Biochemist: The target is an antibiotic biosynthesis monooxygenase from Actinomycetota: MLQDRRSTLMARPGLVIQFKTKPDTAEQFNDILVRALEHVEAEAGTRPWLTLRAEQDPTVFFLVDLFDDEDARNAHLGGAAAELILGTGGDLLAEAPTPVPTTLVAGKAV

The starting minibinder is: PELTPEEKAEHMRQGLRLLIEFWRELEAESQAVIDSSPDERARARARLNKRRFARERRILEKKLRKVSQ

Computed backbone of the complex, before any changes:
Amino acid sequence: MLQDRRSTLMARPGLVIQFKTKPDTAEQFNDILVRALEHVEAEAGTRPWLTLRAEQDPTVFFLVDLFDDEDARNAHLGGAAAELILGTGGDLLAEAPTPVPTTLVAGKAV
Amino acid sequence: PELTPEEKAEHMRQGLRLLIEFWRELEAESQAVIDSSPDERARARARLNKRRFARERRILEKKLRKVSQ
Repeated sequence: MLQDRRSTLMARPGLVIQFKTKPDTAEQFNDILVRALEHVEAEAGTRPWLTLRAEQDPTVFFLVDLFDDEDARNAHLGGAAAELILGTGGDLLAEAPTPVPTTLVAGKAV
Repeated sequence: PELTPEEKAEHMRQGLRLLIEFWRELEAESQAVIDSSPDERARARARLNKRRFARERRILEKKLRKVSQ
């Protein structure tokens, strides 16, 4: 018998992360997020993956992503996109990023 | 209004501690899979993940020591 599909759908994990760059590194960080997309495209279980820039404060960015399951989230966090953003990109930040693990409540086009 | 330099430094230290704990929790989850999963592929993925997460944690611990002078 297959596992309960409703339980699997309700358990879709995700992450929400805010980044705050130094005053003069926002464009470099933006470029890092754009470069990271290539690596994320190779991750079948990372979908969606969205990086957003605040309109009223150009030094503030957000990352919102969902994963097929916990293994996909762990693979992403151990993968090249996360290493680029948190490693190389981390030197551009004025504050340590605060990842918030999440569970999907509702979504459209996800 | 804006945080003082010392308040910014303390905010950075607090954020680094939270981020270090985030990676430590992922390492612990990976170790639990290594210890208990009957699935060899799951154990192999967990060993890889644990190494990667530990590397990230150690980098942040070094940065925290520099900020904590």

Structural biologist: All the structures here are computed, and each effect comes from comparing predicted interfaces rather than from measurement.

Biochemist: What does Phe22→Arg do in the binder's first helix?

Structural biologist: It is expected to hurt badly. Phe22 lies against the target's Leu77, Pro99 and Pro101, whereas the arginine variant has no reliable pose. That nonpolar patch probably accommodates a charge poorly.

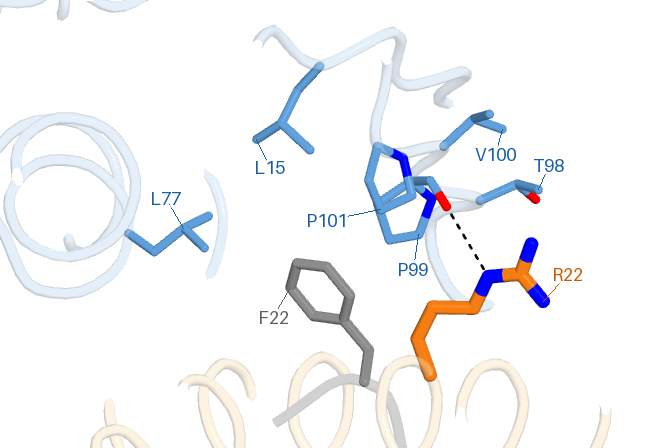
Phe22→Arg near target Leu77, Pro99 and Pro101, with the old side chain gray, the new one orange and target residues blue. Here and below, any dashes link polar atoms that lie close in one sampled model; the text goes by what most predictions agree on, which may be fewer bonds.

Biochemist: And Met12→Leu, earlier in that helix?

Structural biologist: The modelled interaction gets much weaker. Met12 rests along the target's loop at Ala94, Glu95 and Ala96; with leucine, the binder's placement becomes uncertain. Both are hydrophobic, so shape may matter here.

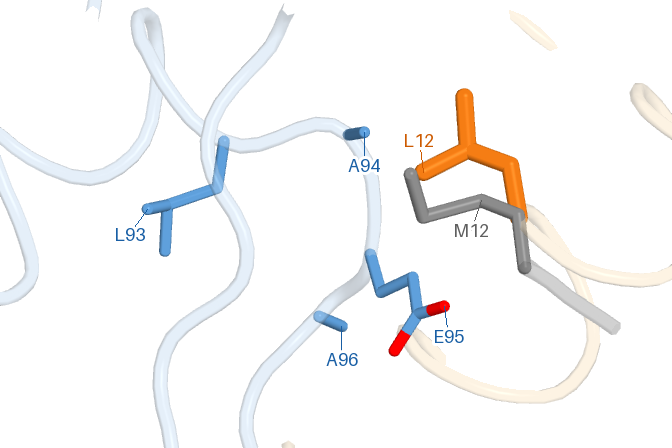
Met12→Leu beside target Ala94, Glu95 and Ala96.

Biochemist: How about Arg52→Ser in the second helix?

Structural biologist: That is expected to help, and it becomes the baseline. Serine gives up arginine's hydrogen bond to the backbone of target Gly78 but still touches that residue. The binder's Phe53 now reaches Gly78 too, and its Glu56 meets target Glu83, despite their like charges. A smaller side chain may let the helix settle closer.

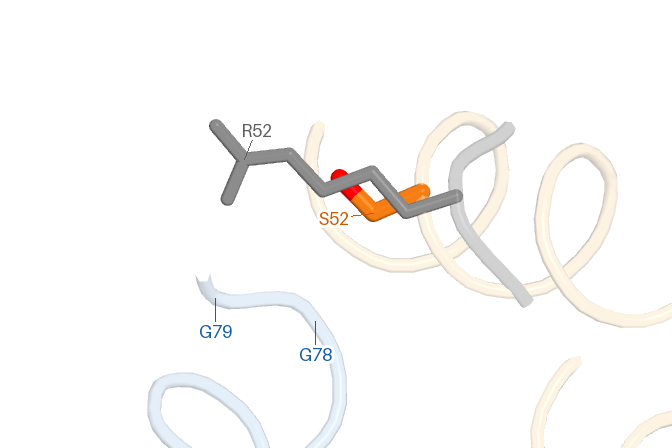
Arg52→Ser with target Gly78 and Gly79.

Biochemist: What about Glu56→Tyr, one turn along?

Structural biologist: The modelled interaction stays about the same, so Glu56 remains. Tyrosine removes the like-charge pairing with target Glu83, touches Gly78, Glu83 and Leu86, and hydrogen-bonds to the backbone of Gly78 and Gly79. Binder Ser52 also bonds to Gly78, but binder Lys63 loses its bond to target Gly87. Gains and losses may cancel.

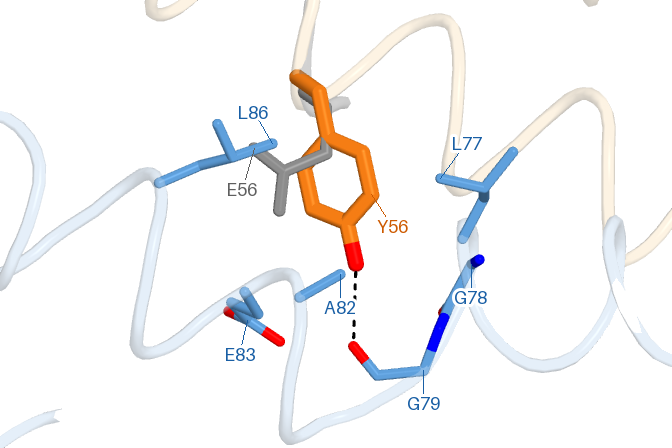
Glu56→Tyr among target Gly78, Gly79, Glu83 and Leu86.

Biochemist: What happens with Phe53→His in the same helix?

Structural biologist: This swap is expected to hurt a great deal. Phe53 covers the target's Asn74, Leu77 and Gly78, and histidine yields no dependable arrangement. Its ring is probably too polar for that surface.

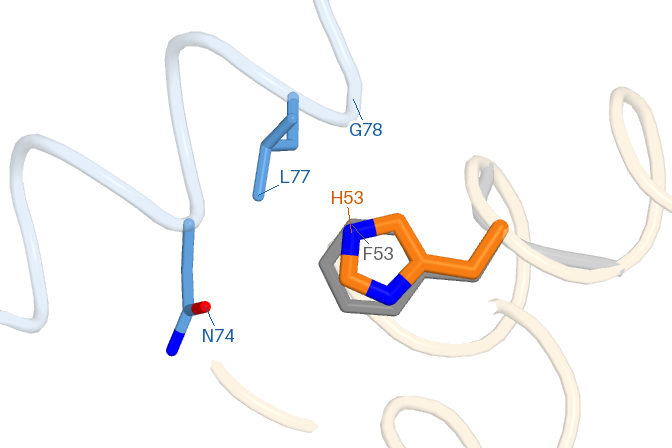
Phe53→His overlaid on the baseline pose, with target Asn74, Leu77 and Gly78.

Biochemist: And Lys63→Gln, farther down that helix?

Structural biologist: The modelled interaction gets stronger, so Gln63 joins Ser52 in the baseline. Lysine hydrogen-bonds to the backbone of target Gly87 and forms a salt bridge with Asp91. Glutamine bonds to the backbone of both Leu86 and Gly87, while binder Lys66 takes over the bridge. The amide seems to suit that backbone without leaving Asp91 unpaired.

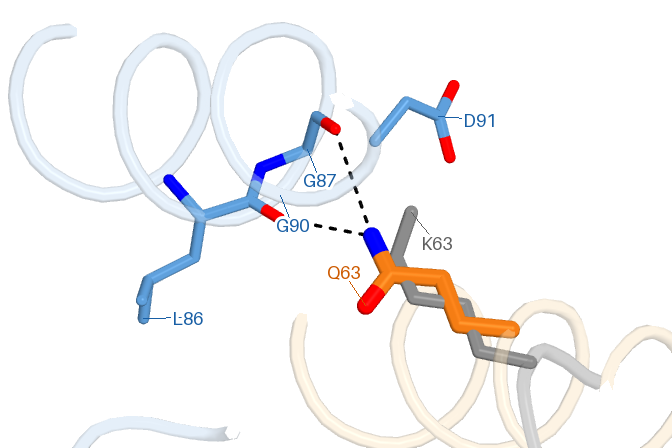
Lys63→Gln near target Leu86, Gly87 and Asp91.

Biochemist: How does Phe22→Tyr fare?

Structural biologist: It is expected to hurt severely. The ring's fit against target Leu77, Pro99 and Pro101 gives way to an uncertain pose. Even one added hydroxyl seems too much polarity or bulk.

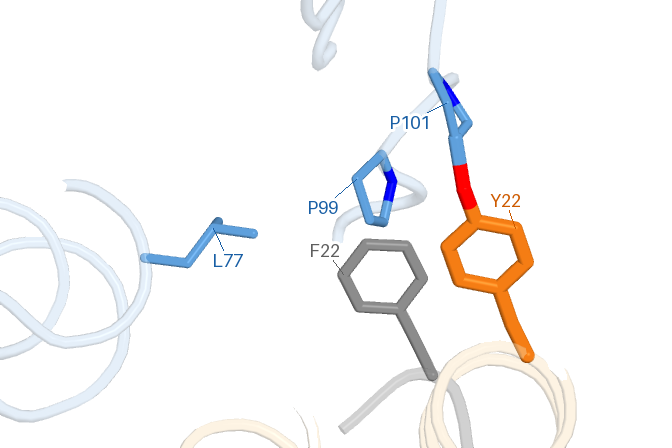
Phe22→Tyr with target Leu77, Pro99 and Pro101.

Biochemist: What about Leu26→Ala, a turn further on?

Structural biologist: The modelled interaction weakens sharply. Leu26 leans on target Leu77, and with alanine no trustworthy complex emerges. A methyl group is probably too short to maintain that hydrophobic contact.

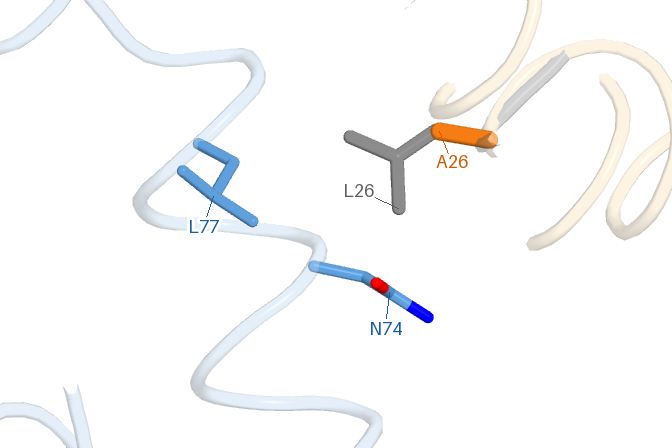
Leu26→Ala overlaid on the baseline pose, with target Asn74 and Leu77.

Biochemist: And Trp23→Glu, also in the first helix?

Structural biologist: That is expected to hurt heavily too. Trp23 spans the target's Leu77 and Leu86, while the glutamate variant cannot be placed reliably. A small charged group is presumably poor cover for leucines.

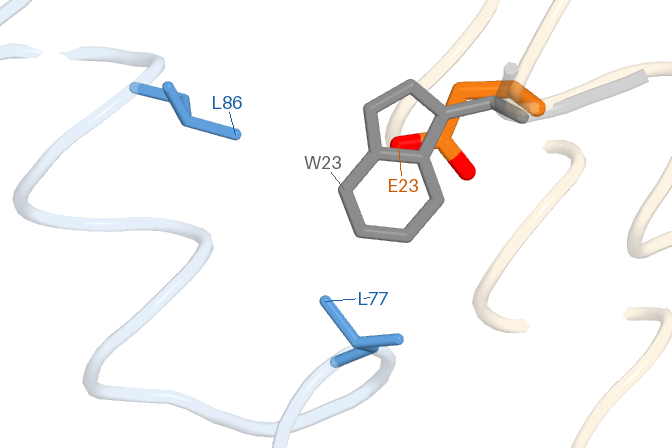
Trp23→Glu overlaid on the baseline pose, with target Leu77 and Leu86.

Biochemist: What does Met12→Ser do?

Structural biologist: The modelled interaction gets weaker, though less drastically than with leucine. Serine has no lasting hold on the target's Ala94 to Ala96 stretch, although binder Leu19 picks up Ala96. It probably lacks methionine's reach.

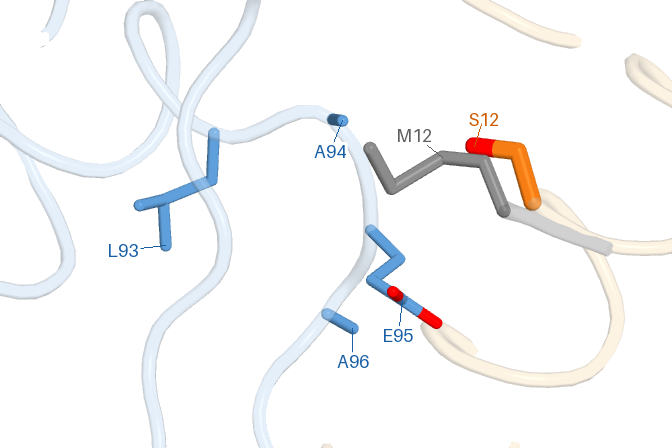
Met12→Ser beside target Ala94, Glu95 and Ala96.

Biochemist: How about Asp39→Arg, in the loop between the binder's helices?

Structural biologist: No real change is expected, and Asp39 stays. Neither side chain makes steady contact with the target, which likely explains why reversing the charge matters so little.

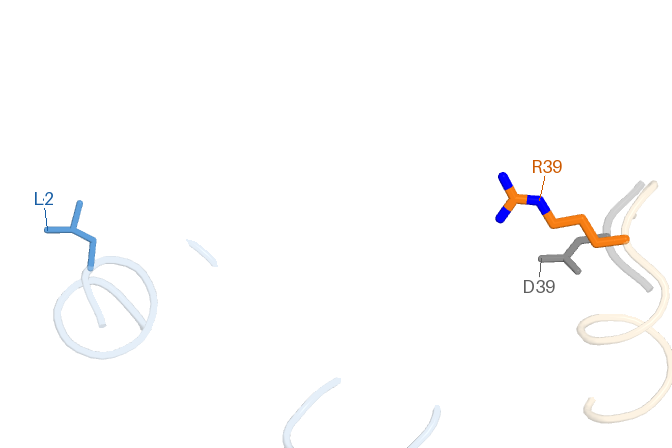
Asp39→Arg with target Leu2.

Biochemist: And Phe53→Tyr?

Structural biologist: The modelled interaction becomes far weaker. Phenylalanine sits on target Asn74, Leu77 and Gly78, but tyrosine leaves the pose in doubt. Together with histidine, this suggests the site wants a ring without polar groups.

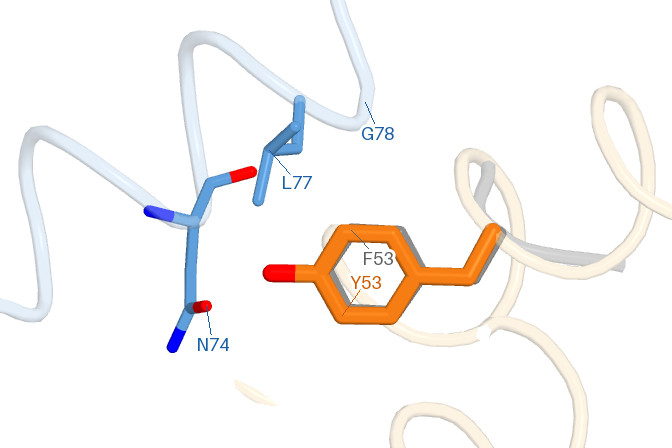
Phe53→Tyr overlaid on the baseline pose, with target Asn74, Leu77 and Gly78.

Biochemist: What comes of Arg45→Lys in the second helix?

Structural biologist: The modelled interaction is essentially unchanged, so the baseline keeps arginine. Both residues lie against target Asp71 and form a salt bridge with it. Either positive group appears to serve.

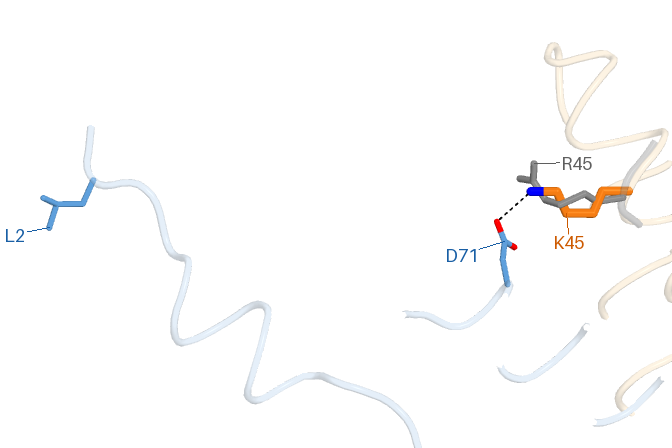
Arg45→Lys with target Asp71 and Leu2.

Biochemist: What about Phe22→Ala?

Structural biologist: It is expected to hurt greatly. Without the ring against target Leu77, Pro99 and Pro101, the binder finds no convincing placement. Given arginine and tyrosine as well, this position seems to need both sufficient size and a nonpolar surface.

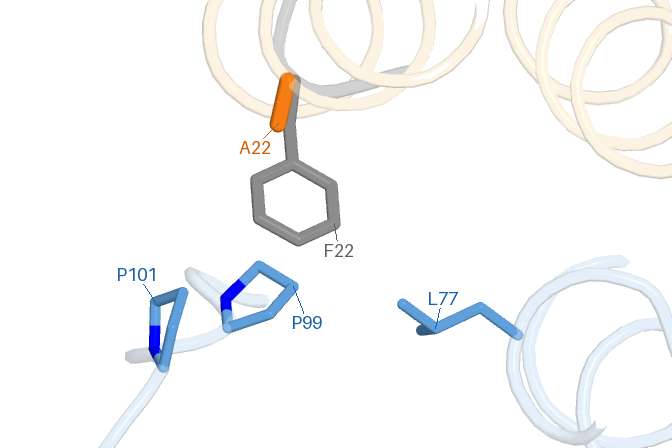
Phe22→Ala overlaid on the baseline pose, with target Leu77, Pro99 and Pro101.

Biochemist: And Leu16→Lys in the first helix?

Structural biologist: The modelled interaction gets much weaker. Leu16 touches target Ala96, and the lysine variant's pose is unreliable. Alanine's methyl group offers nothing to offset a charge, which may be the difficulty.

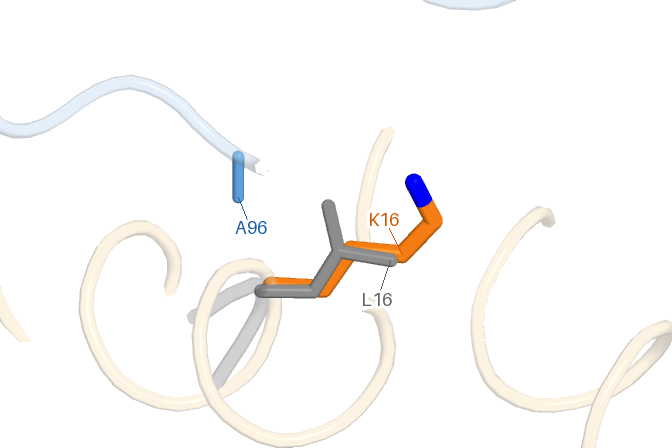
Leu16→Lys overlaid on the baseline pose, with target Ala96.

Biochemist: How does Met12→Leu fare now that Ser52 and Gln63 are present?

Structural biologist: Again it is expected to hurt badly. This time there is a pose, with leucine keeping target Glu95 and Ala96 but missing Ala94. Serine loses more contact at less cost, so contacts alone don't explain it; leucine's branching may fit awkwardly.

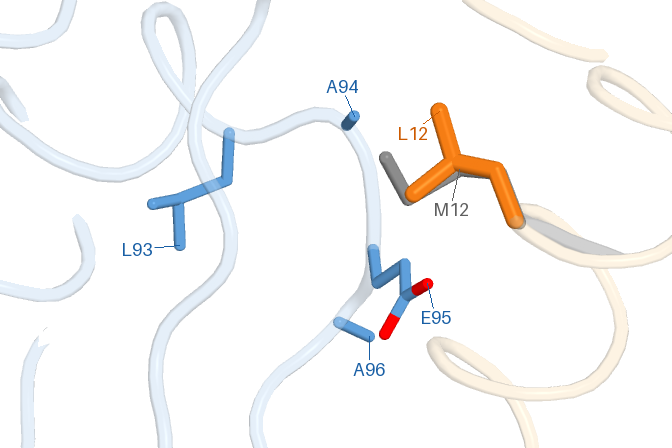
Met12→Leu with target Leu93, Ala94, Glu95 and Ala96.

Biochemist: What does Glu56→Met do?

Structural biologist: It is expected to help, and Met56 enters the baseline. Glutamate hydrogen-bonds to the backbone of target Glu83 but sits near its negative charge. Methionine nestles against Ala82, Glu83 and Leu86, and binder Trp23 gains a hydrogen bond to the backbone of target Leu77. Tyrosine also removes the charge, without benefit, so methionine's flexible, nonpolar fit probably matters.

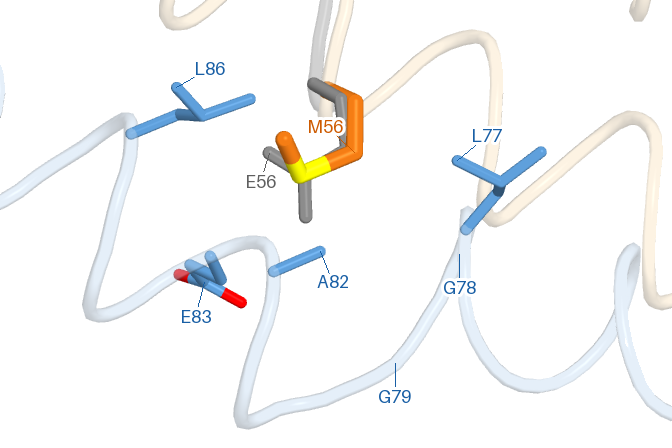
Glu56→Met among target Ala82, Glu83 and Leu86.

Biochemist: And Leu19→Glu in the first helix?

Structural biologist: The modelled interaction weakens greatly. Leucine rests on target Pro97 and Pro99, whereas glutamate touches and hydrogen-bonds to Thr98. The binder's Asn49 and Ser52 gain bonds to target Asn74, but its Phe22 loses Leu77, Pro99 and Pro101. The new polar contacts apparently cannot replace that hydrophobic packing.

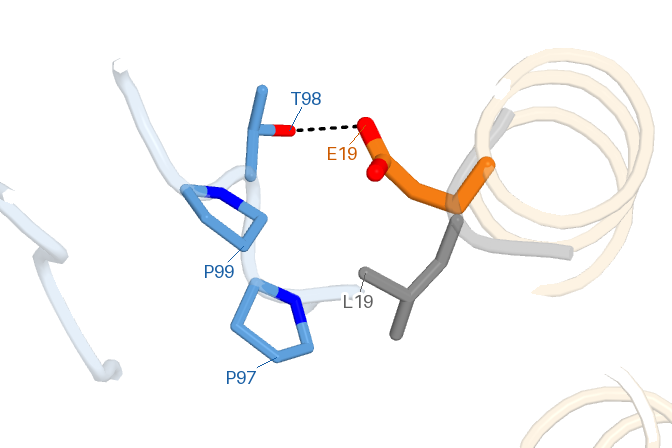
Leu19→Glu beside target Pro97, Thr98 and Pro99.

Biochemist: What about Met56→Trp?

Structural biologist: That step is expected to hurt a lot. Tryptophan keeps target Glu83 and Leu86 and trades Ala82 for Gly87. Binder Phe22 gains target Leu15, but Trp23 loses its hydrogen bond to target Leu77, Leu26 loses its contact there, and Arg45 no longer lies against target Asp71. The double ring, bulkier than tyrosine's, may push the binder out of position.

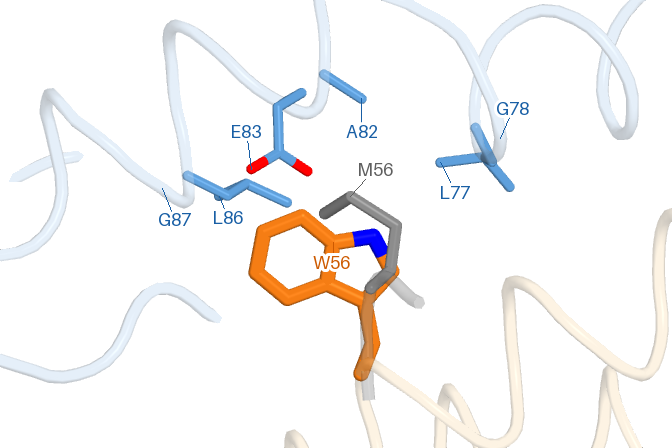
Met56→Trp among target Ala82, Glu83, Leu86 and Gly87.

Biochemist: Which design comes out best overall?

Structural biologist: The one carrying Arg52→Ser, Lys63→Gln and Glu56→Met. Its modelled interaction is much stronger than the starting design's, and its interface is predicted with confidence.

Its sequence is: PELTPEEKAEHMRQGLRLLIEFWRELEAESQAVIDSSPDERARARARLNKRSFARMRRILEKQLRKVSQ

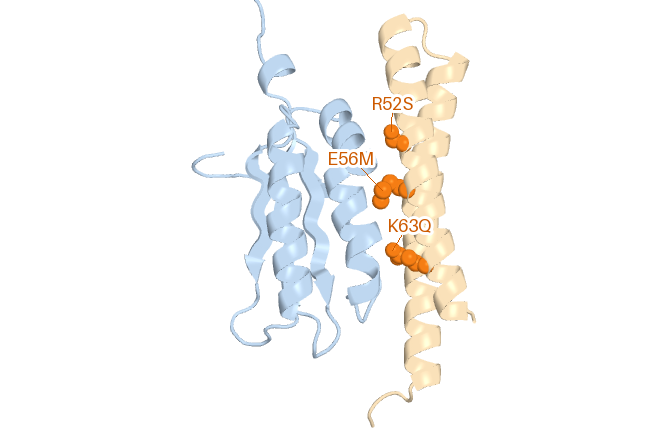
The whole final complex, with the target pale blue, the binder pale orange and the side chains that differ from the start as orange spheres.

Biochemist: So what does this target want from a binder?

Structural biologist: The predictions favor a hydrophobic core around target Leu77, supplied by the binder's Phe22, Trp23, Leu26 and Phe53, with plain phenyl rings at 22 and 53. Along the target's loop from Ala94 to Pro99, they favor unbranched methionine at binder position 12 and leucines at 16 and 19.

On the second helix, they favor a small serine at 52 against target Gly78, a flexible methionine at 56 beside Ala82, Glu83 and Leu86, and glutamine at 63 bonding to the backbone of Leu86 and Gly87. In the best model, binder Arg45, Arg55 and Lys66 pair with target Asp71, Glu83 and Asp91 respectively, and lysine does about as well at 45.

They argue against charges at binder positions 16, 19, 22 and 23, polar rings at 22 and 53, alanine at 22 or 26, leucine or serine at 12, and tryptophan's bulk at 56.